The target is the ribonuclease E inhibitor RraB from Archangiaceae.

Target sequence: MPKPPDDPAPQRVQHFLYFPKAKDSKAVADQLSAQGFTVERRKSAEGKNWLVLATHTVSPESQDLDSVRDTLERLAQAHSGEYDGHETTVTPAPG

Starting minibinder sequence: SAANAGLSEEERIERFEKLRAIGKRLAKELGLPEVQGEKFMRAMYIISERTGAPLLRPEELTAEAFLQWLRERGVSFEDFIRLARQ

Predicted starting complex, target first:
Amino acid sequence: MPKPPDDPAPQRVQHFLYFPKAKDSKAVADQLSAQGFTVERRKSAEGKNWLVLATHTVSPESQDLDSVRDTLERLAQAHSGEYDGHETTVTPAPG
Amino acid sequence: SAANAGLSEEERIERFEKLRAIGKRLAKELGLPEVQGEKFMRAMYIISERTGAPLLRPEELTAEAFLQWLRERGVSFEDFIRLARQ
Repeated sequence: MPKPPDDPAPQRVQHFLYFPKAKDSKAVADQLSAQGFTVERRKSAEGKNWLVLATHTVSPESQDLDSVRDTLERLAQAHSGEYDGHETTVTPAPG
Repeated sequence: SAANAGLSEEERIERFEKLRAIGKRLAKELGLPEVQGEKFMRAMYIISERTGAPLLRPEELTAEAFLQWLRERGVSFEDFIRLARQ
């Protein structure tokens, strides 16, 4: 197995936050946009919640992701919502 | 598999939402009401990395398939819960 590089490339990370009320999702989306995330708000697939998608780039070396996750969990809870995880959205290679 | 290749942004978001919904359903069916979808899926991802096994596809992810997936990876249900609570 080849050795990983000492300084891995930055990763595009998309966070998923869910809120029962549109007003709460808007408040969180506005805050995250002001903090530099690329933010999108939409109805969740199940239709009962509002989904906030917050996208940014993290360096694995900086450990920003752990801090961001903790912050997003607290922010979601403060607005009666839920942080349900993230996806690293590296471009998939052809299979 | 073809299901993972060439997914658009929208298809990836839809896939995440399906897995989240399945994770929450499985947690409820398995008696884990305090396990959030993120933690359920995070635990599965960690096991996948440790064992080199691919994650189950959403259409394959029933409670029975999940329990078999753990068994095949040598992970007890109790060990999974311990991991999911971290």

All structures here are computed rather than measured, so read every effect on binding as a prediction.

## Candidate 1: F16D

Problem: In the binder's first helix, F16 rests against target F16 and G85. What does the swap F16D do?

Solution: It is predicted to be strongly deleterious, and the model finds no reliable placement for the binder. Aspartate probably removes aromatic packing while putting a charge against a nonpolar surface. The starting design remains the incumbent, the best so far.

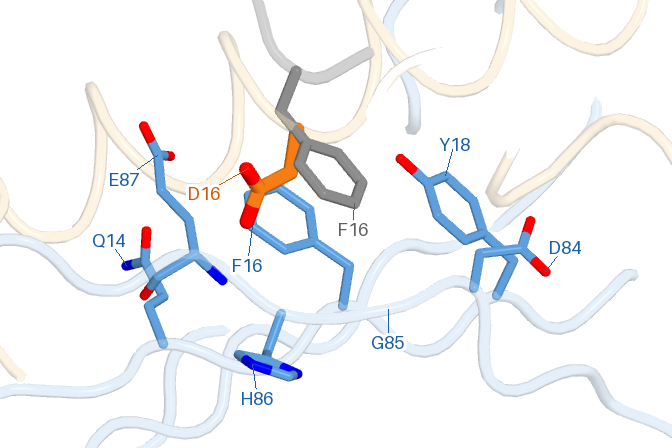
F16D overlaid on the incumbent's pose near target F16 and G85, with the old side chain gray, the new one orange and target residues blue. Each close-up shows one of several predicted models, with close polar atoms joined by dashes; the description keeps to bonds found in a majority of the models.

## Candidate 2: K24R

Problem: Binder K24, farther along the first helix, forms a salt bridge with target E82. How does K24R compare?

Solution: The swap is predicted to be neutral, so the incumbent stays. Arginine makes the same bridge, and its larger charged group appears to add nothing.

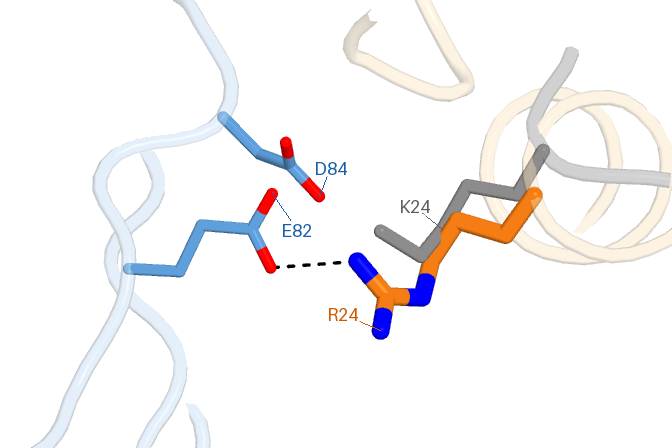
K24R beside target E82 and D84.

## Candidate 3: R12H

Problem: Binder R12, in the first helix, only grazes target E87 and T89. What follows from R12H?

Solution: By the model, this candidate is about as likely to bind as the incumbent, and it is not kept. Histidine just brushes target E87, suggesting that little depends on this side chain.

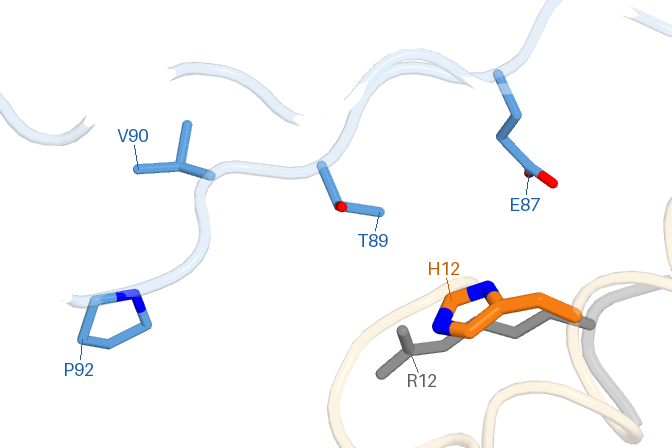
R12H near target E87 and T89.

## Candidate 4: I13T

Problem: Binder I13, in the first helix, sits against target F16 and L53. What is the effect of I13T?

Solution: The candidate is expected to be a weaker binder and is set aside. Its bound position is uncertain, but the smaller, more polar threonine probably covers this hydrophobic patch less well.

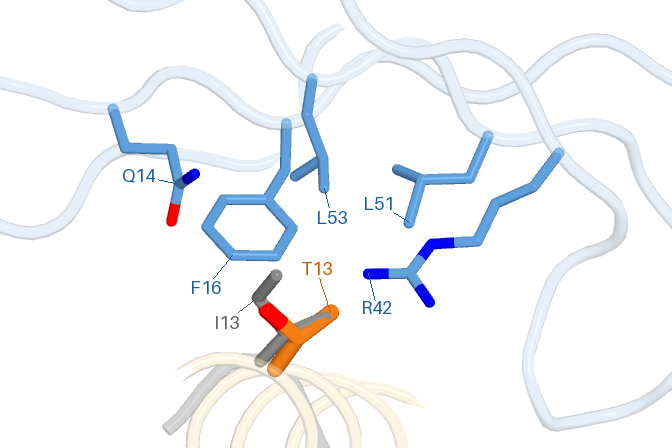
I13T with target F16, L51 and L53.

## Candidate 5: I13F

Problem: The swap I13F puts an aromatic ring where binder I13 meets target F16 and L53. How does it fare?

Solution: Binding is far less likely, by the model, and no dependable pose emerges. The ring may be too bulky. Together with threonine, it suggests that shape matters as well as hydrophobicity. The binder keeps I13.

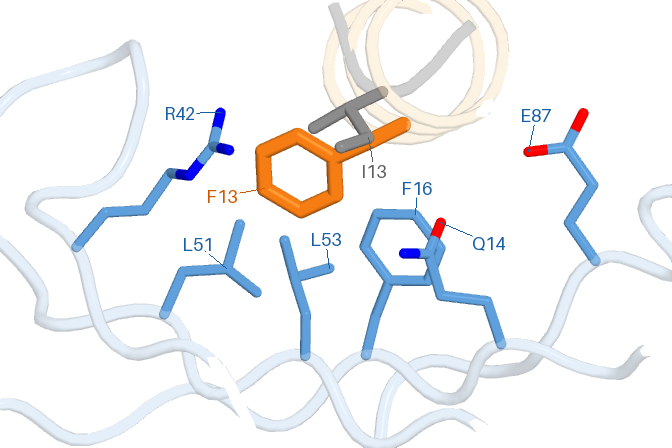
I13F overlaid on the incumbent's pose near target Q14, F16 and L53.

## Candidate 6: E10A

Problem: Early in the first helix, binder E10 forms a salt bridge with target R42 but lies near the like charge of target E40. What does E10A change?

Solution: The predicted effect is neutral, and the incumbent stands. Alanine has no consistent target contact, while binder Q36 gains a hydrogen bond to the backbone of target Y83. Losing an attraction and a repulsion together may roughly cancel.

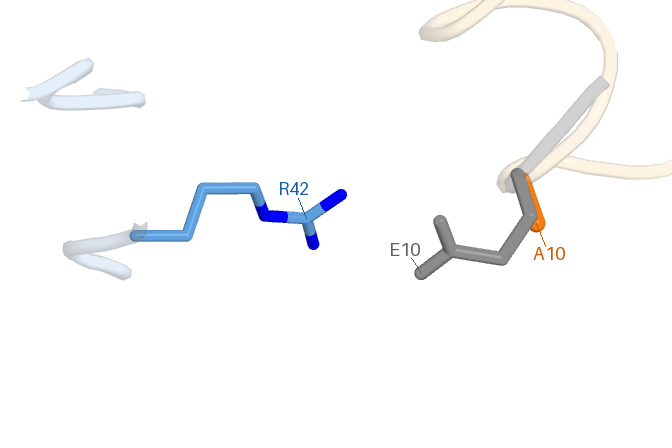
E10A beside target R42.

## Candidate 7: E10Q

Problem: E10Q keeps the length of binder E10 but removes its charge near target R42 and E40. What happens?

Solution: This candidate is expected to bind about as well as the incumbent and is not adopted. Glutamine hydrogen-bonds to target R42, and binder F16 picks up contact with target H86. As with alanine, the salt bridge looks dispensable.

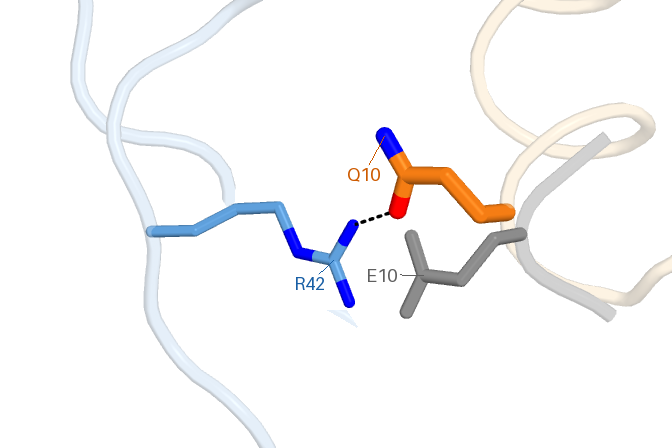
E10Q beside target R42.

## Candidate 8: E17R

Problem: Midway along the first helix, binder E17 lies against target Y18, S44, A45 and L51, hydrogen-bonding to Y18 and the A45 backbone. What does E17R do?

Solution: A much weaker binder is expected, so E17 stays. The model cannot settle on a pose. Arginine is longer and cannot stand in for a carboxylate as a hydrogen-bond acceptor, which may explain the loss.

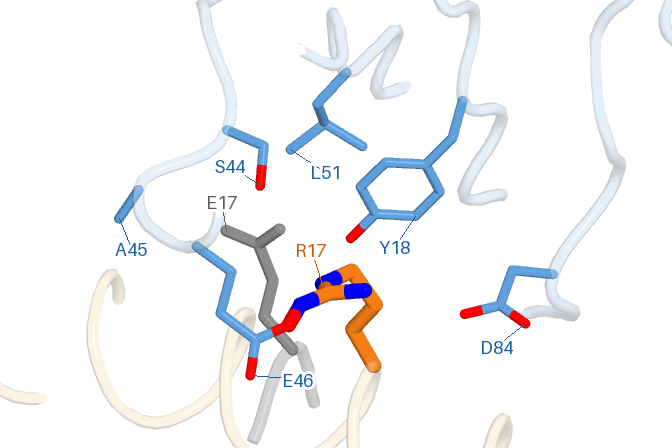
E17R among target Y18, S44, A45 and L51.

## Candidate 9: R20E

Problem: Binder R20, in the first helix, leans on target Y18 and D84 and forms salt bridges with target E82 and D84. How does R20E compare?

Solution: The swap is predicted to be highly deleterious and is dropped. No trustworthy complex results, plausibly because glutamate repels the two target acids that arginine attracts.

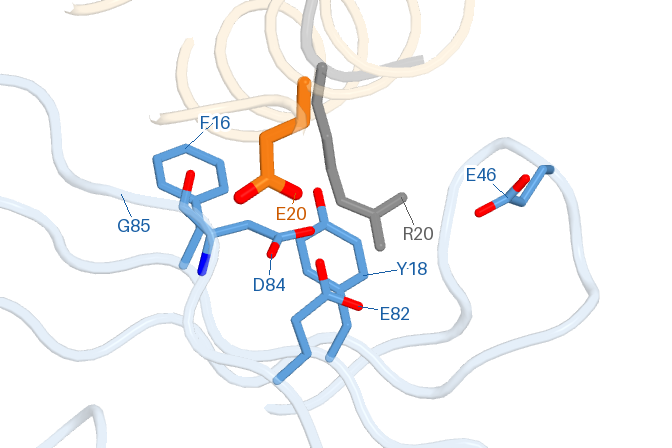
R20E overlaid on the incumbent's pose near target Y18, E82 and D84.

## Candidate 10: K24Y

Problem: Binder K24 pairs with the charge of target E82. What comes of the swap K24Y?

Solution: It is predicted to be neutral, leaving the incumbent in place. Tyrosine hydrogen-bonds to target D84 instead. Binder R20 also loses its bridge to target E82, and binder E10 no longer lies close to target E40. These changes may offset one another.

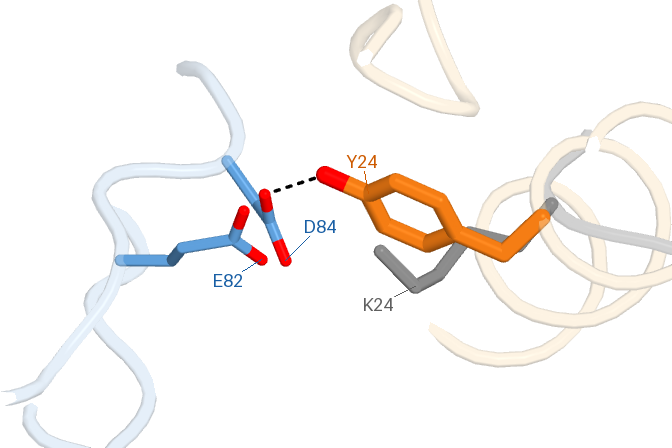
K24Y beside target E82 and D84.

## Candidate 11: R20P

Problem: R20P places proline where binder R20 engages target Y18, E82 and D84. What is the result?

Solution: By the model, this candidate is much less likely to bind, and it is discarded. It has no well-defined docking position. Proline cannot make arginine's salt bridges and, lacking a backbone NH, probably distorts the helix too.

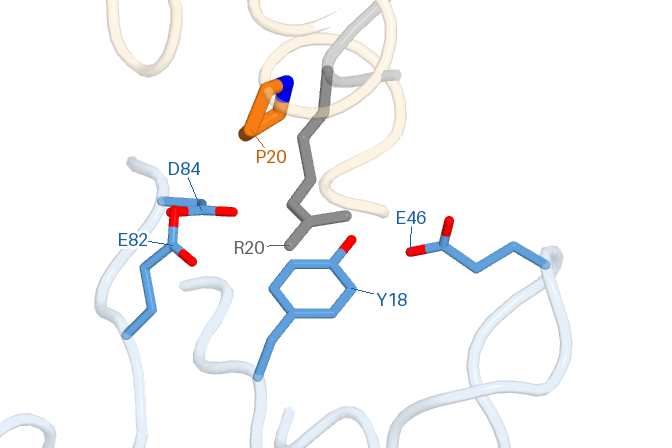
R20P overlaid on the incumbent's pose near target Y18, E82 and D84.

## Candidate 12: K24Q

Problem: K24Q puts an uncharged amide where binder K24 bridges to target E82. How does binding respond?

Solution: The model finds binding about equally likely, so K24 remains. Glutamine only skims target E82 and D84, while binder Q36 gains a hydrogen bond to the target Y83 backbone. With arginine and tyrosine also tolerated, this bridge seems optional.

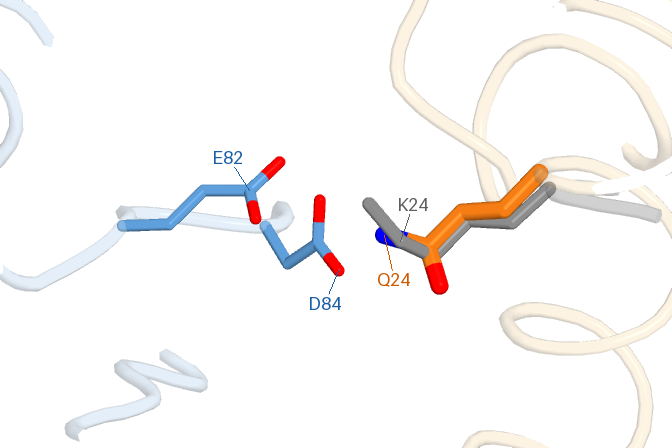
K24Q beside target E82 and D84.

## Candidate 13: R20K

Problem: Binder R20 touches target Y18 and bridges to target E82 and D84. What does R20K, which keeps the charge, do?

Solution: The swap is predicted to be deleterious and is not kept. Lysine still lies against target Y18 and D84 and bridges to D84, but the E82 bridge is gone. Its compact charged tip probably cannot span both acids as arginine's does.

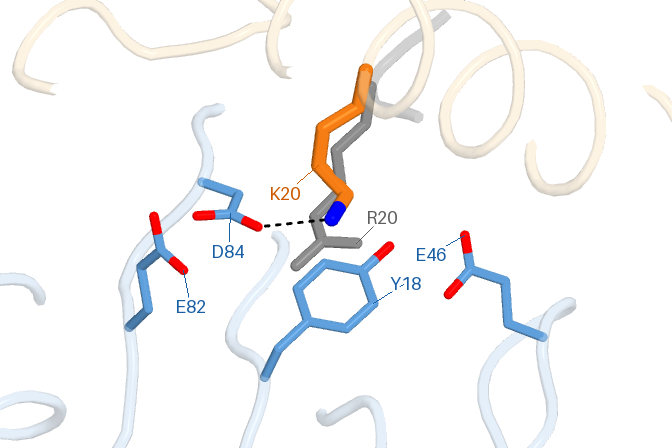
R20K with target Y18, E82 and D84.

## Candidate 14: R20H

Problem: R20H puts a small, mostly uncharged ring where binder R20 meets target Y18, E82 and D84. How does it fare?

Solution: This candidate is expected to be a much stronger binder and becomes the incumbent. Histidine keeps the packing with target Y18 and D84 and trades both salt bridges for a hydrogen bond to D84. Binder F16 loses contact with target G85. However, binder Q36 now touches target D84, and the backbone of binder G37, in the second helix, hydrogen-bonds to that aspartate's backbone and side chain. The shorter ring may let this region settle around D84, more than repaying the lost bridges.

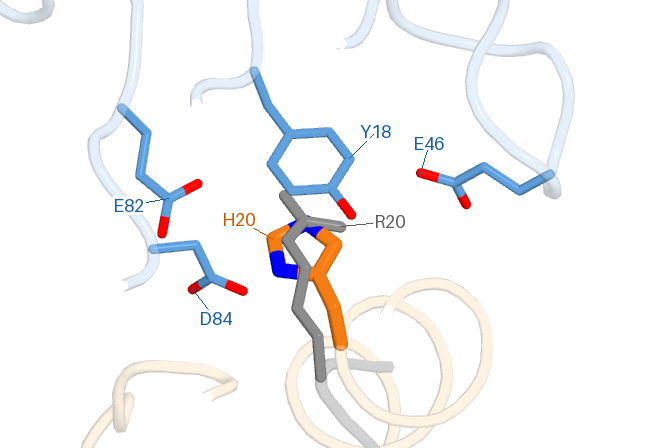
R20H with target Y18, E82 and D84.

## Candidate 15: E17I

Problem: With H20 in place, binder E17 contacts target S44, A45 and L51 and hydrogen-bonds to the A45 backbone. What follows from E17I?

Solution: The prediction is strongly deleterious, and the incumbent holds. Isoleucine rests on target F16 and L51 but gives up S44 and A45. Binder R12 loses its contacts with target Q14 and E87, and binder I13 loses target F16. As with arginine, a missing hydrogen-bond acceptor is a likely cause.

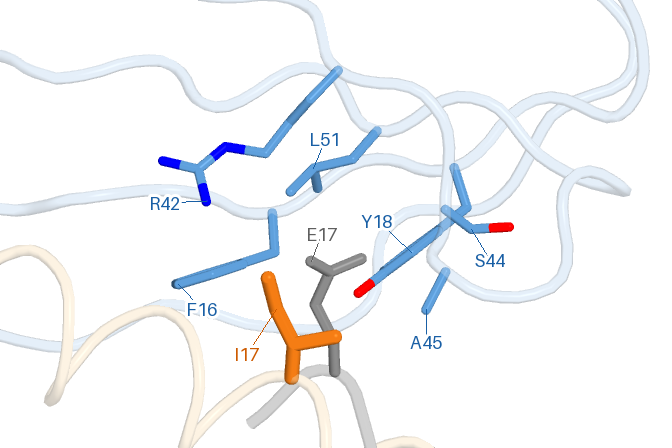
E17I among target F16, S44, A45 and L51.

## Candidate 16: F16R

Problem: Binder F16 now lies against target F16, D84 and E87. What does F16R do?

Solution: The candidate is far less likely to bind, by the model, and is rejected. Arginine touches target F16 and E87, bridges to E87 and hydrogen-bonds to the D84 backbone. Binder E38 gains contact with target D84, but binder Q36 and G37 lose theirs. The new polar contacts apparently cannot replace the aromatic ring and that hold on D84.

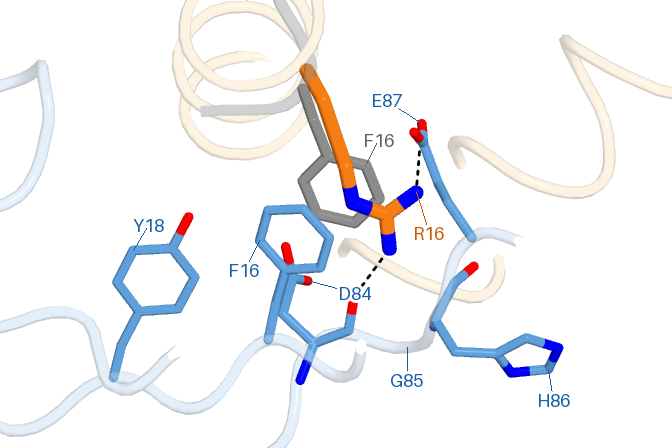
F16R with target F16, D84 and E87.

## Candidate 17: E17D

Problem: E17D shortens the binder acid that meets target S44, A45 and L51 by one carbon. What is the effect?

Solution: The swap is predicted to be beneficial, and it joins R20H in the new incumbent. Aspartate keeps those contacts, including the A45 backbone hydrogen bond, and adds a hydrogen bond to target Y18. Binder R25 gains a salt bridge with target E46, and binder E9 and Q36 gain packing with target Q14 and G85, respectively. Binder R12 loses target Q14 and E87 but also escapes the like charge of target R12. The shorter acid probably fits better between the target's Y18 and its A45 loop.

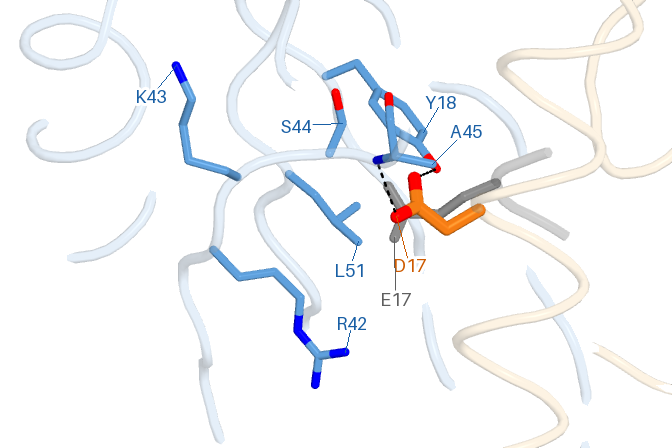
E17D among target Y18, S44, A45 and L51.

## Candidate 18: Q36T

Problem: Binder Q36, in the loop before the second helix, rests on target D84 and G85. How does Q36T compare?

Solution: It is expected to give a far weaker binder, so Q36 stays. Threonine makes only glancing contact with target E82, Y83 and D84. Binder G37 loses its backbone pairing with target D84, and binder E9 its packing with target Q14. Binder E38 loses a salt bridge to target R69, although its backbone gains a hydrogen bond to D84. The short, branched side chain may shift the loop and the start of the helix.

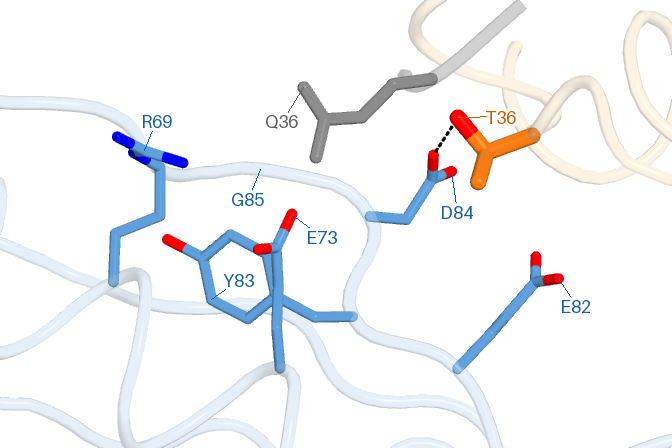
Q36T near target R69, Y83, D84 and G85.

## Candidate 19: F16R

Problem: With both D17 and H20 present, binder F16 still contacts target F16, D84 and E87. What does F16R do in this setting?

Solution: Again it is predicted to be strongly deleterious, and the incumbent is unchanged. Arginine makes the same contacts as before, but this time binder E9 loses packing with target Q14, and binder A21 and R25 lose target E46. Since the surrounding losses differ, and aspartate also fares poorly, the likeliest shared cause is a charge in place of the aromatic ring.

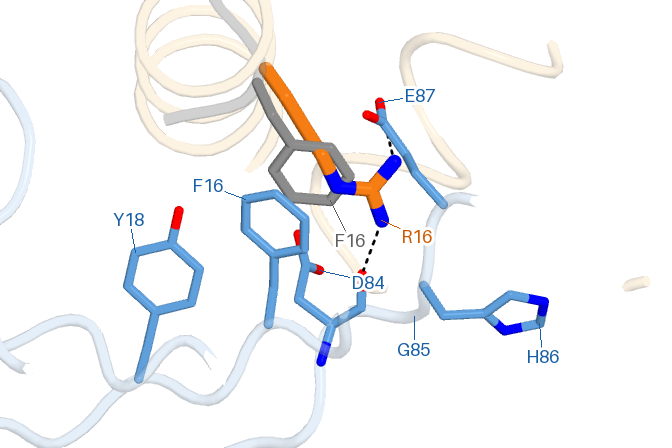
F16R near target F16, D84 and E87.

## What the target wants

The best design carries E17D and R20H. It is expected to be a much stronger binder than the starting design, and its interface is modelled with confidence.

Final sequence: SAANAGLSEEERIERFDKLHAIGKRLAKELGLPEVQGEKFMRAMYIISERTGAPLLRPEELTAEAFLQWLRERGVSFEDFIRLARQ

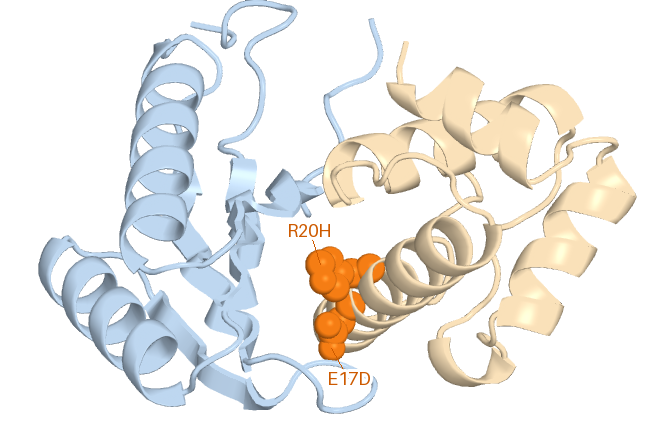
The whole final complex, with the target pale blue, the binder pale orange and the E17D and R20H side chains as orange spheres.

The predictions favor a helix that lays binder I13 and F16 over the target's strands around F16, flanked by short polar side chains. At binder position 17 they prefer aspartate, which hydrogen-bonds to target Y18 and the A45 backbone. At position 20 they prefer histidine, which rests on target Y18 and hydrogen-bonds to D84. They also favor keeping binder Q36, with the backbones of binder G37 and E38 paired to target D84. Binder positions 10, 12 and 24 tolerate the swaps tried on the starting design.

The changes to avoid in the binder, by the model, are threonine or phenylalanine at 13, a charge at 16, loss of the acid at 17, glutamate, proline or lysine at 20, and threonine at 36. On this surface, the predictions appear to favor close fit and well-placed hydrogen bonds over extra salt bridges.